Nanobody design against a YokE-like PH domain-containing protein

The surface this nanobody covers combines exposed strands with neighbouring helices and loops, on a YokE-like PH domain-containing protein from an unclassified Butyrivibrio. None of these binders has been made or assayed, so every structure and outcome is computed.

Target sequence: MAKVGPELMNEMLNPLLQNGETYEAAAYAELTPKFPIMMYFGALGALLGGAPRPCFIGLTQSKINYVIFGGLKNDKIMGTGSINLNEITKVKISDKLFVKRAAIKVEKKKTVFSIRKKLKNIPDQERSLQIIIDRLSALSESLKKTA

Starting nanobody: EVQLQASGGGLVQAGGSLRLSCAASGRTDSIAAMAWFRQAPGKEREFVTAILLRLGETSYTDSVKGRFTISRDNAKNTVYLEMNSLKPEDTAVYYCATSRGVIFFLGEGPGVYDYWGQGTQVTVSS

Predicted structure:
């Protein structure tokens, strides 16, 4: 399998930076597909099922960028996305045994990350998780007050 | 709030070449990928190719590999599809598509894409 670590994470996330942005935190996570994989992937989706997808997420001053990777050896880029923090309409954070789950809604679309609490090959994983969750929790409280 | 304009189609003899363009305008700051789909008469719209705009990674359906090349000009918010060694079975209306959300681009069906161009006709005669 491809080595999941800080070098790969930086290689995948850094090209997504824009306009003098820097990453305040970056972490390994798994993206939970919201819709059936077959609807998005056609025949290929039947082969992949609904399994969570490994990804790297990065928090900038204004965005969450992410790169989904996979393939047989987890060495291929499978997709990417970017969520503007100012466009988020709802955030729900759940604490699980080995991950924190963040469900993020923009308009009608929902993106769900399960962010590992610890990962041996990424020493900063726990600190990065805390930074990301603190930012999303603050946003979630702010959204509740304006709702 | 993203508008896509596809152009460059036409009539060409088998073995010939065409170059399609798709220009994006509007709220383009969050689009992560652009894709080409095609629809032949009486058939479902099918995936042809896609490119991740910031990462440059590409994907192609098997029937066009080695013949079609997708490329990008991020400064113009435009992608191109260079089609070579065209065959009559490539005849279709070609649509470009994008989304401001997450894009899984490997073999993706059309339901992922929120924004569509009006299409450009490609006709390959034998």
């Amino acid at each position: 399998m491809a080595k999941v670590g800080p070098e790969l994470m930086n290689e995948m996330l850094n090209p997504l930076l824009q306009n003098g942005e820097t990453y305040e935190a970056a972490a390994y996570a798994e993206l939970t597909p919201k819709f059936p994989i077959m609807m998005y992937f056609g025949a290929l989706g039947a082969l992949l099922g609904g399994a969570p997808r490994p990804c790297f997420i990065g928090l900038t001053q204004s965005k969450i960028n992410y790169v989904i990777f996979g393939g047989l050896k987890n060495d291929k880029i499978m997709g990417t996305g970017s969520i503007n923090l100012n466009e988020i309409t709802k955030v729900k954070i759940s604490d699980k045994l080995f991950v924190k789950r963040a469900a993020i809604k923009v308009e009608k679309k929902k993106t769900v990350f399960s962010i590992r609490k610890k990962l041996k090959n990424i020493p900063d994983q726990e600190r990065s998780l805390q930074i990301i969750i603190d930012r999303l929790s603050a946003l979630s409280e702010s959204l509740k007050k304006t709702a | 709030e993203v508008q896509l304009q596809a152009s460059g189609g036409g009539l060409v003899q088998a073995g010939g070449s065409l170059r399609l363009s798709c220009a994006a305008s509007g709220r383009t700051d969050s689009i992560a990928a652009m894709a080409w789909f095609r629809q032949a008469p009486g058939k479902e719209r099918e995936f042809v190719t896609a490119i991740l705009l910031r990462l440059g990674e590409t994907s192609y359906t098997d029937s066009v590999k080695g013949r079609f090349t997708i490329s990008r000009d991020n400064a113009k918010n435009t992608v191109y599809l260079e089609m070579n060694s065209l065959k009559p079975e490539d005849t279709a209306v070609y649509y470009c598509a994008t989304s401001r959300g997450v894009i899984f681009f490997l073999g993706e069906g059309p339901g992922v894409y929120d924004y569509w161009g009006q299409g450009t006709q490609v006709t390959v005669s034998s």

Numbering runs sequentially along each chain and follows no antibody scheme. Mutations are always in the binder, and each candidate is compared with the parent sequence, the best design so far. At the start, the binder's CDR2 lies against target P15, L16 and I77, while CDR3 makes backbone hydrogen bonds with target Y40, M78 and T80.

Candidate 1. Problem: Binder V112, in CDR3, packs against target Y40. What does V112F do? Solution: Predicted affinity falls, and the model finds no reliable binding position. The phenyl ring may be too bulky for the space beside Y40.

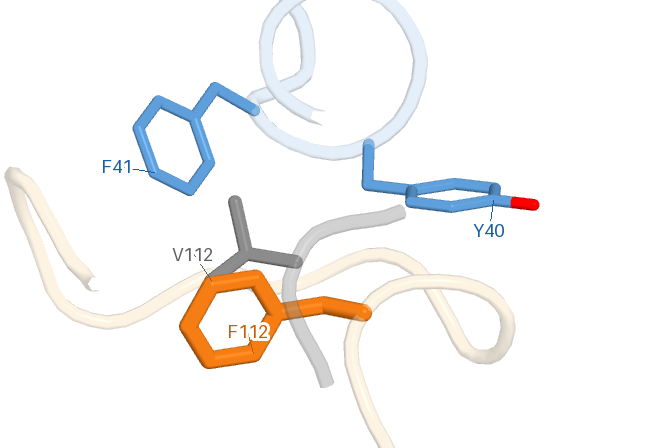
V112F near target Y40 and F41, with the old side chain gray, the new one orange and target residues blue. Throughout, dashed lines are the polar contacts of just the one model drawn; the discussion ignores those that don't recur across predictions.

Candidate 2. Problem: Binder S30, in CDR1, only grazes target N84. How does S30G fare? Solution: It is predicted to be neutral and is not kept. Glycine has no steady target contact, though binder V102 gains a backbone hydrogen bond to target Y66. The serine probably contributes little.

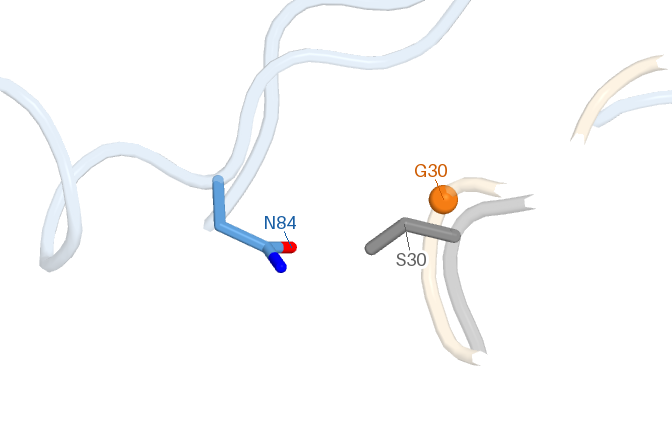
S30G beside target N84.

Candidate 3. Problem: Binder S99, in CDR3, hydrogen-bonds to target K109. What follows from S99W? Solution: The candidate comes out behind in the prediction, with no dependable placement on the target. Tryptophan removes the hydroxyl and probably crowds the base of the loop.

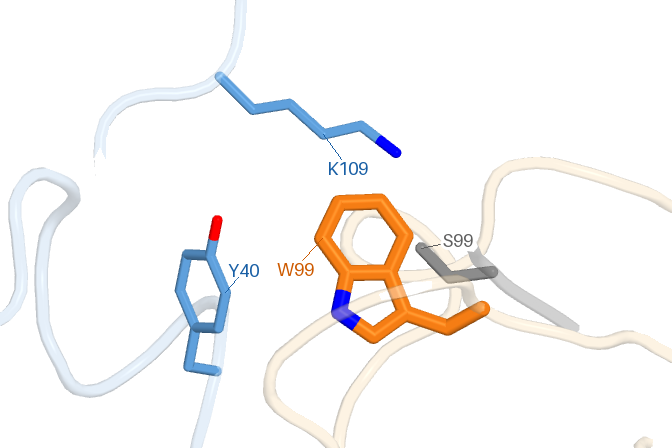
S99W with target Y40 and K109.

Candidate 4. Problem: Binder A33, in CDR1, has no steady target contact. What is the effect of A33G? Solution: Predicted affinity rises, and this becomes the parent sequence. G33 makes no steady contact either, but the binder shifts. Its V102 now pairs backbones with target S82 and packs against I83 and V106, while binder A32, F104 and F105 lose their packing on target T80, I68 and M78, respectively. Removing the methyl group may let the loops settle differently.

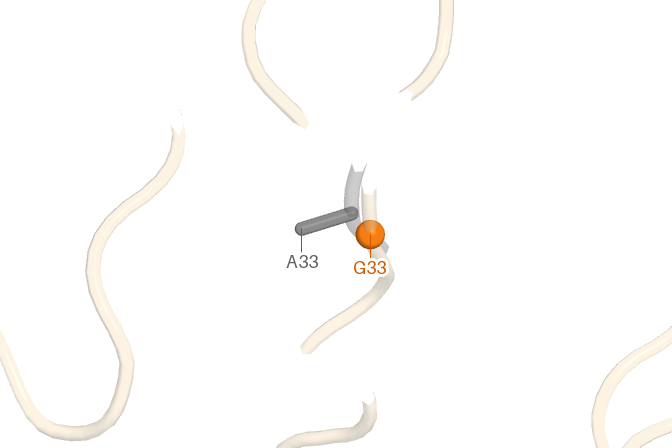
A33G, with no target residue close enough to draw.

Candidate 5. Problem: Binder A32, in CDR1, now just brushes target T80. How does A32P compare? Solution: The prediction is essentially unchanged, and the parent sequence stays. Proline touches T80 just as lightly, so its ring seems tolerated without adding useful packing.

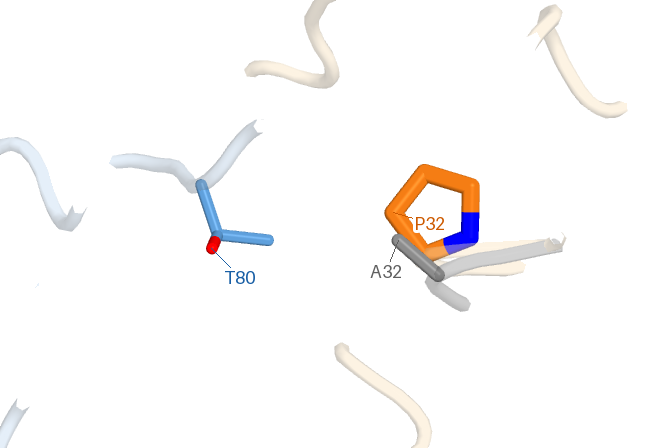
A32P next to target T80.

Candidate 6. Problem: In the current parent sequence, binder S99 only skims target K109. What does S99W do here? Solution: It is predicted to be strongly deleterious, and again no reliable complex emerges. With little serine contact left to lose, bulk is the likelier cause.

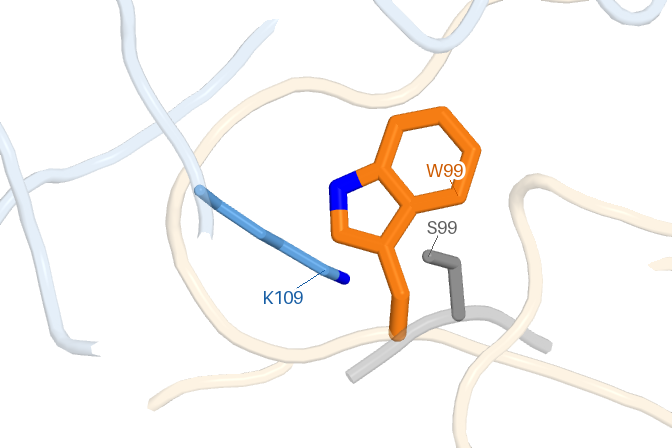
S99W near target K109.

Candidate 7. Problem: In CDR3, binder F105 packs against target R53 and I68, while binder E108 has no steady contact. What comes of F105I+E108A? Solution: Predicted affinity rises sharply, giving a new parent sequence. I105 lies against target Y40 and F41, and A108 against Y40. Binder I103 also gains target I37 and Y40, and binder V112 gains M39. Compact nonpolar side chains plausibly fit this hydrophobic helix better than a large ring and a carboxylate, but neither mutation can be credited alone.

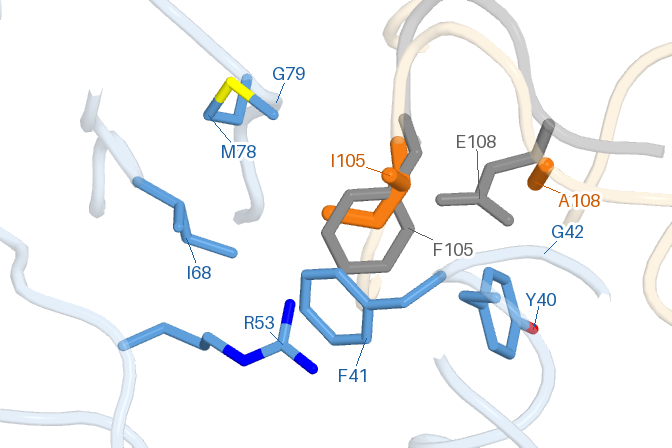
F105I+E108A among target Y40, F41, R53, I68 and M78.

Candidate 8. Problem: Binder I103 nestles among target I37, Y40, Y66 and I68, and binder G107, also in CDR3, has no steady contact. How does I103L+G107R fare? Solution: The pair comes out far behind in the prediction. L103 retains only Y66, and R107 merely grazes target Y40 and F41. Binder G109 gains a backbone bond to target M39, but packing on target V67, V106 and F41 is lost. Leucine's different branching, the loss of glycine, or both could be responsible.

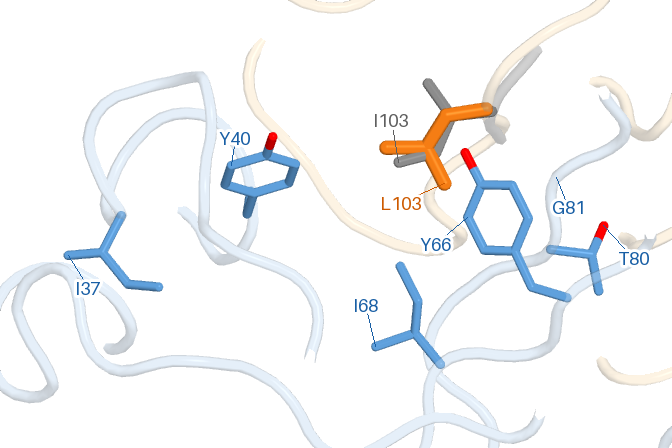
I103L with target I37, Y40, Y66 and I68.

Candidate 9. Problem: Binder D114, in CDR3, forms a salt bridge with target K109. What happens with D114Y? Solution: The mutation is predicted to be deleterious. Tyrosine finds no steady partner, and binder V102 trades packing on target V106 for S82. Losing the negative charge opposite the lysine is the likely cost.

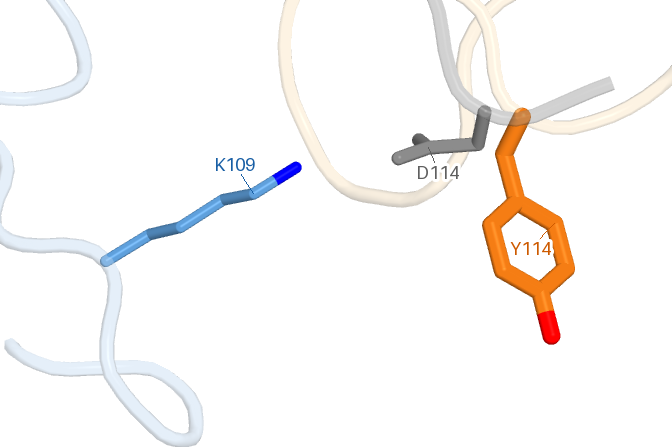
D114Y beside target K109.

Candidate 10. Problem: Binder G107 has no steady target contact. What does G107K do by itself? Solution: Predicted affinity falls steeply. Lysine hardly reaches target Y40, binder V112 loses target M39, and CDR2 contacts around target G79 and T80 rearrange. The loop may need glycine's flexibility, or a long cationic side chain may suit this nonpolar region poorly. Either would also fit G107R in candidate 8.

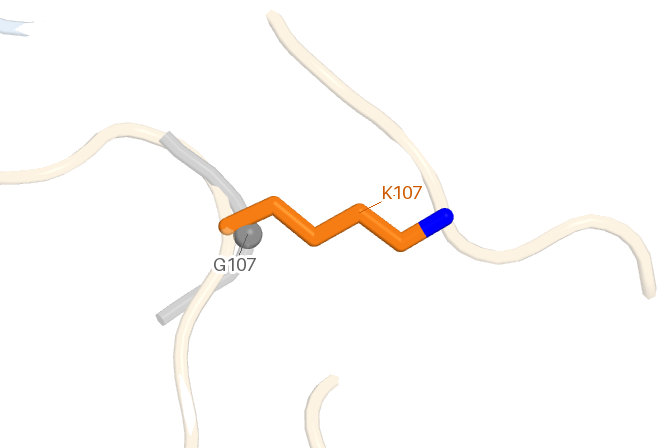
G107K, with no target residue within drawing range.

Candidate 11. Problem: Binder L106, in CDR3, packs against target M78 and pairs backbones with it. What is the result of L106A? Solution: The candidate comes out behind in the prediction. A106 has no steady contact, and the binder moves, its V102 losing target Y66, S82 and V106. Binder R27 gains a salt bridge to target E87, and A32 and L52 gain packing on T80, evidently without compensating. Alanine can still form backbone bonds, so leucine's side chain probably holds the loop in place.

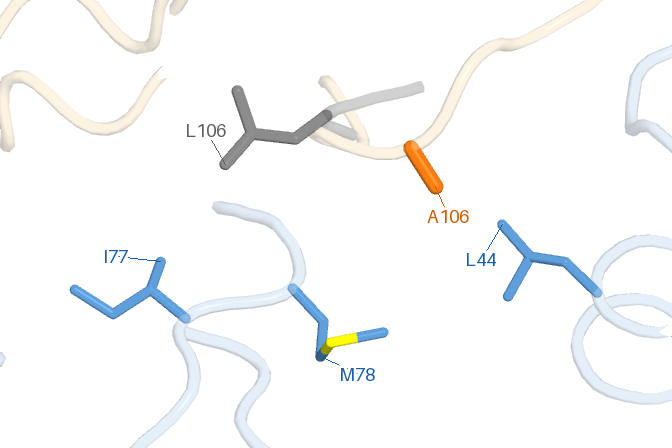
L106A near target L44, I77 and M78.

Candidate 12. Problem: Binder S99 now lightly touches target Y40. How does S99T compare? Solution: It is predicted to be neutral and is not adopted. Threonine grazes target Y40 and K109. The site appears to have room for an extra methyl group, though not for tryptophan.

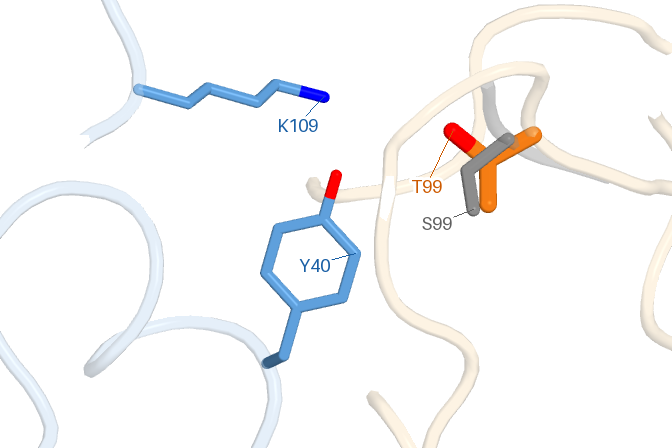
S99T with target Y40 and K109.

Candidate 13. Problem: Binder A32 still barely meets target T80. What does A32L do? Solution: It is predicted to be beneficial and joins the parent sequence. L32 packs against target G81. Glycine leaves the strand's surface open, and leucine probably reaches far enough to cover it where alanine and proline fall short.

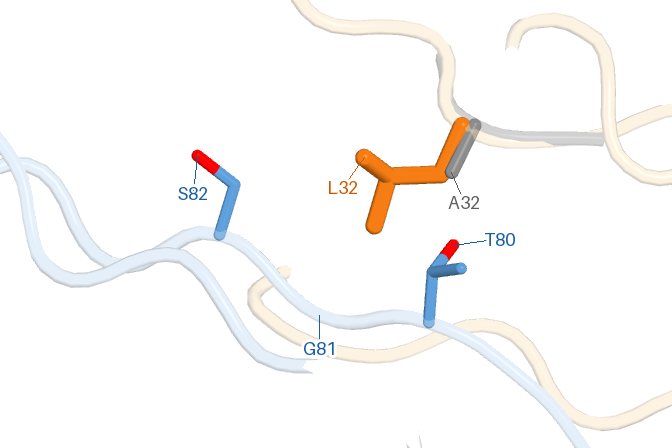
A32L beside target T80, G81 and S82.

Candidate 14. Problem: Binder I105 rests on target Y40 and F41. What is the effect of I105V? Solution: Predicted affinity holds about level, and isoleucine stays. Valine touches the same rings, suggesting that either beta-branched side chain is enough.

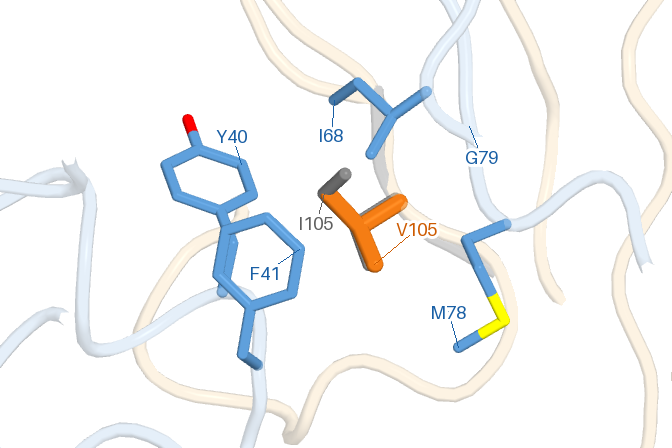
I105V with target Y40, F41, I68 and M78.

Candidate 15. Problem: Binder L55, in CDR2, packs against target M12, P15, V67, I77 and T80, while binder R100, in CDR3, grazes target K109. How does L55W+R100K fare? Solution: The pair is predicted to be neutral and is not carried forward. W55 keeps most of that packing, adds target L16 and hydrogen-bonds to the M12 backbone. K100 forms a salt bridge with target E107. Among other adjustments, binder R54 gains a hydrogen bond to the target P15 backbone but leaves L16 and Q18. Gains and losses may cancel, and the mutations' separate effects are unknown.

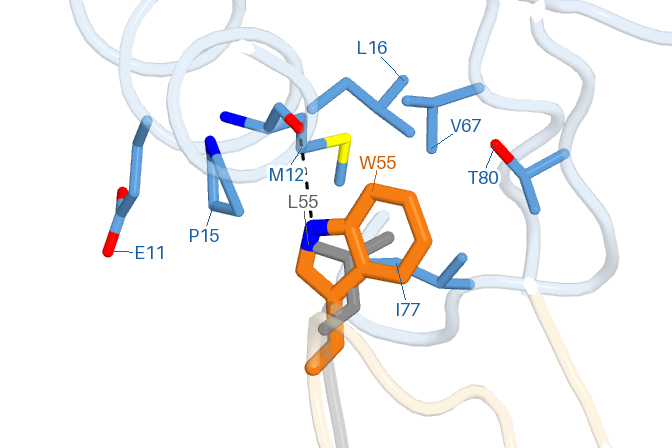
L55W among target M12, P15, L16, V67, I77 and T80.

The best design overall is candidate 13, carrying A32L+A33G+F105I+E108A. It comes out far ahead of the start in the prediction, with a confidently modelled interface.

Final nanobody: EVQLQASGGGLVQAGGSLRLSCAASGRTDSILGMAWFRQAPGKEREFVTAILLRLGETSYTDSVKGRFTISRDNAKNTVYLEMNSLKPEDTAVYYCATSRGVIFILGAGPGVYDYWGQGTQVTVSS

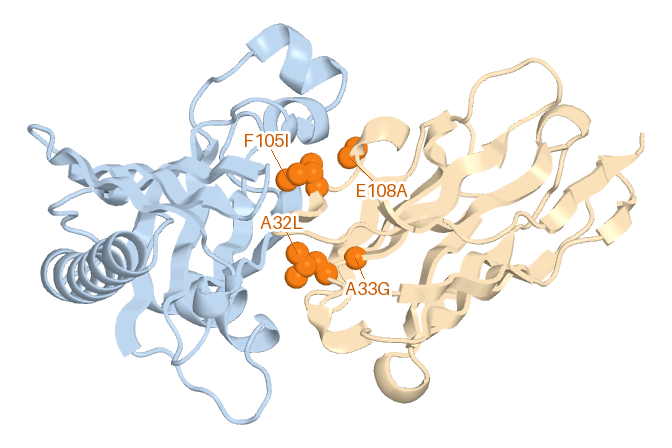
The final complex, with the target pale blue, the binder pale orange and side chains that differ from the start as orange spheres.

On this target, the predictions favor a CDR3 that pairs with the exposed strand: binder V102, F104 and L106 make backbone bonds to target S82, T80 and M78. Hydrophobic side chains appear to secure this pairing, with V102 against target I83 and V106, and L106 against M78. Around target Y40, they favor compact nonpolar binder residues: isoleucine at 103, isoleucine or valine at 105, alanine at 108 and valine at 112.

In CDR1, the predictions favor leucine at 32 to cover target G81, with glycine at 33. In CDR2, position 55 fills a hydrophobic patch around target P15, V67 and I77 with leucine, and tryptophan seems tolerated there alongside R100K. Position 99 is best kept small, 107 as glycine and 114 as aspartate, facing target K109. The predictions argue against large aromatics at 99 and 112, long basic side chains at 107, trimming L106 to alanine, and replacing the charge at 114 with tyrosine.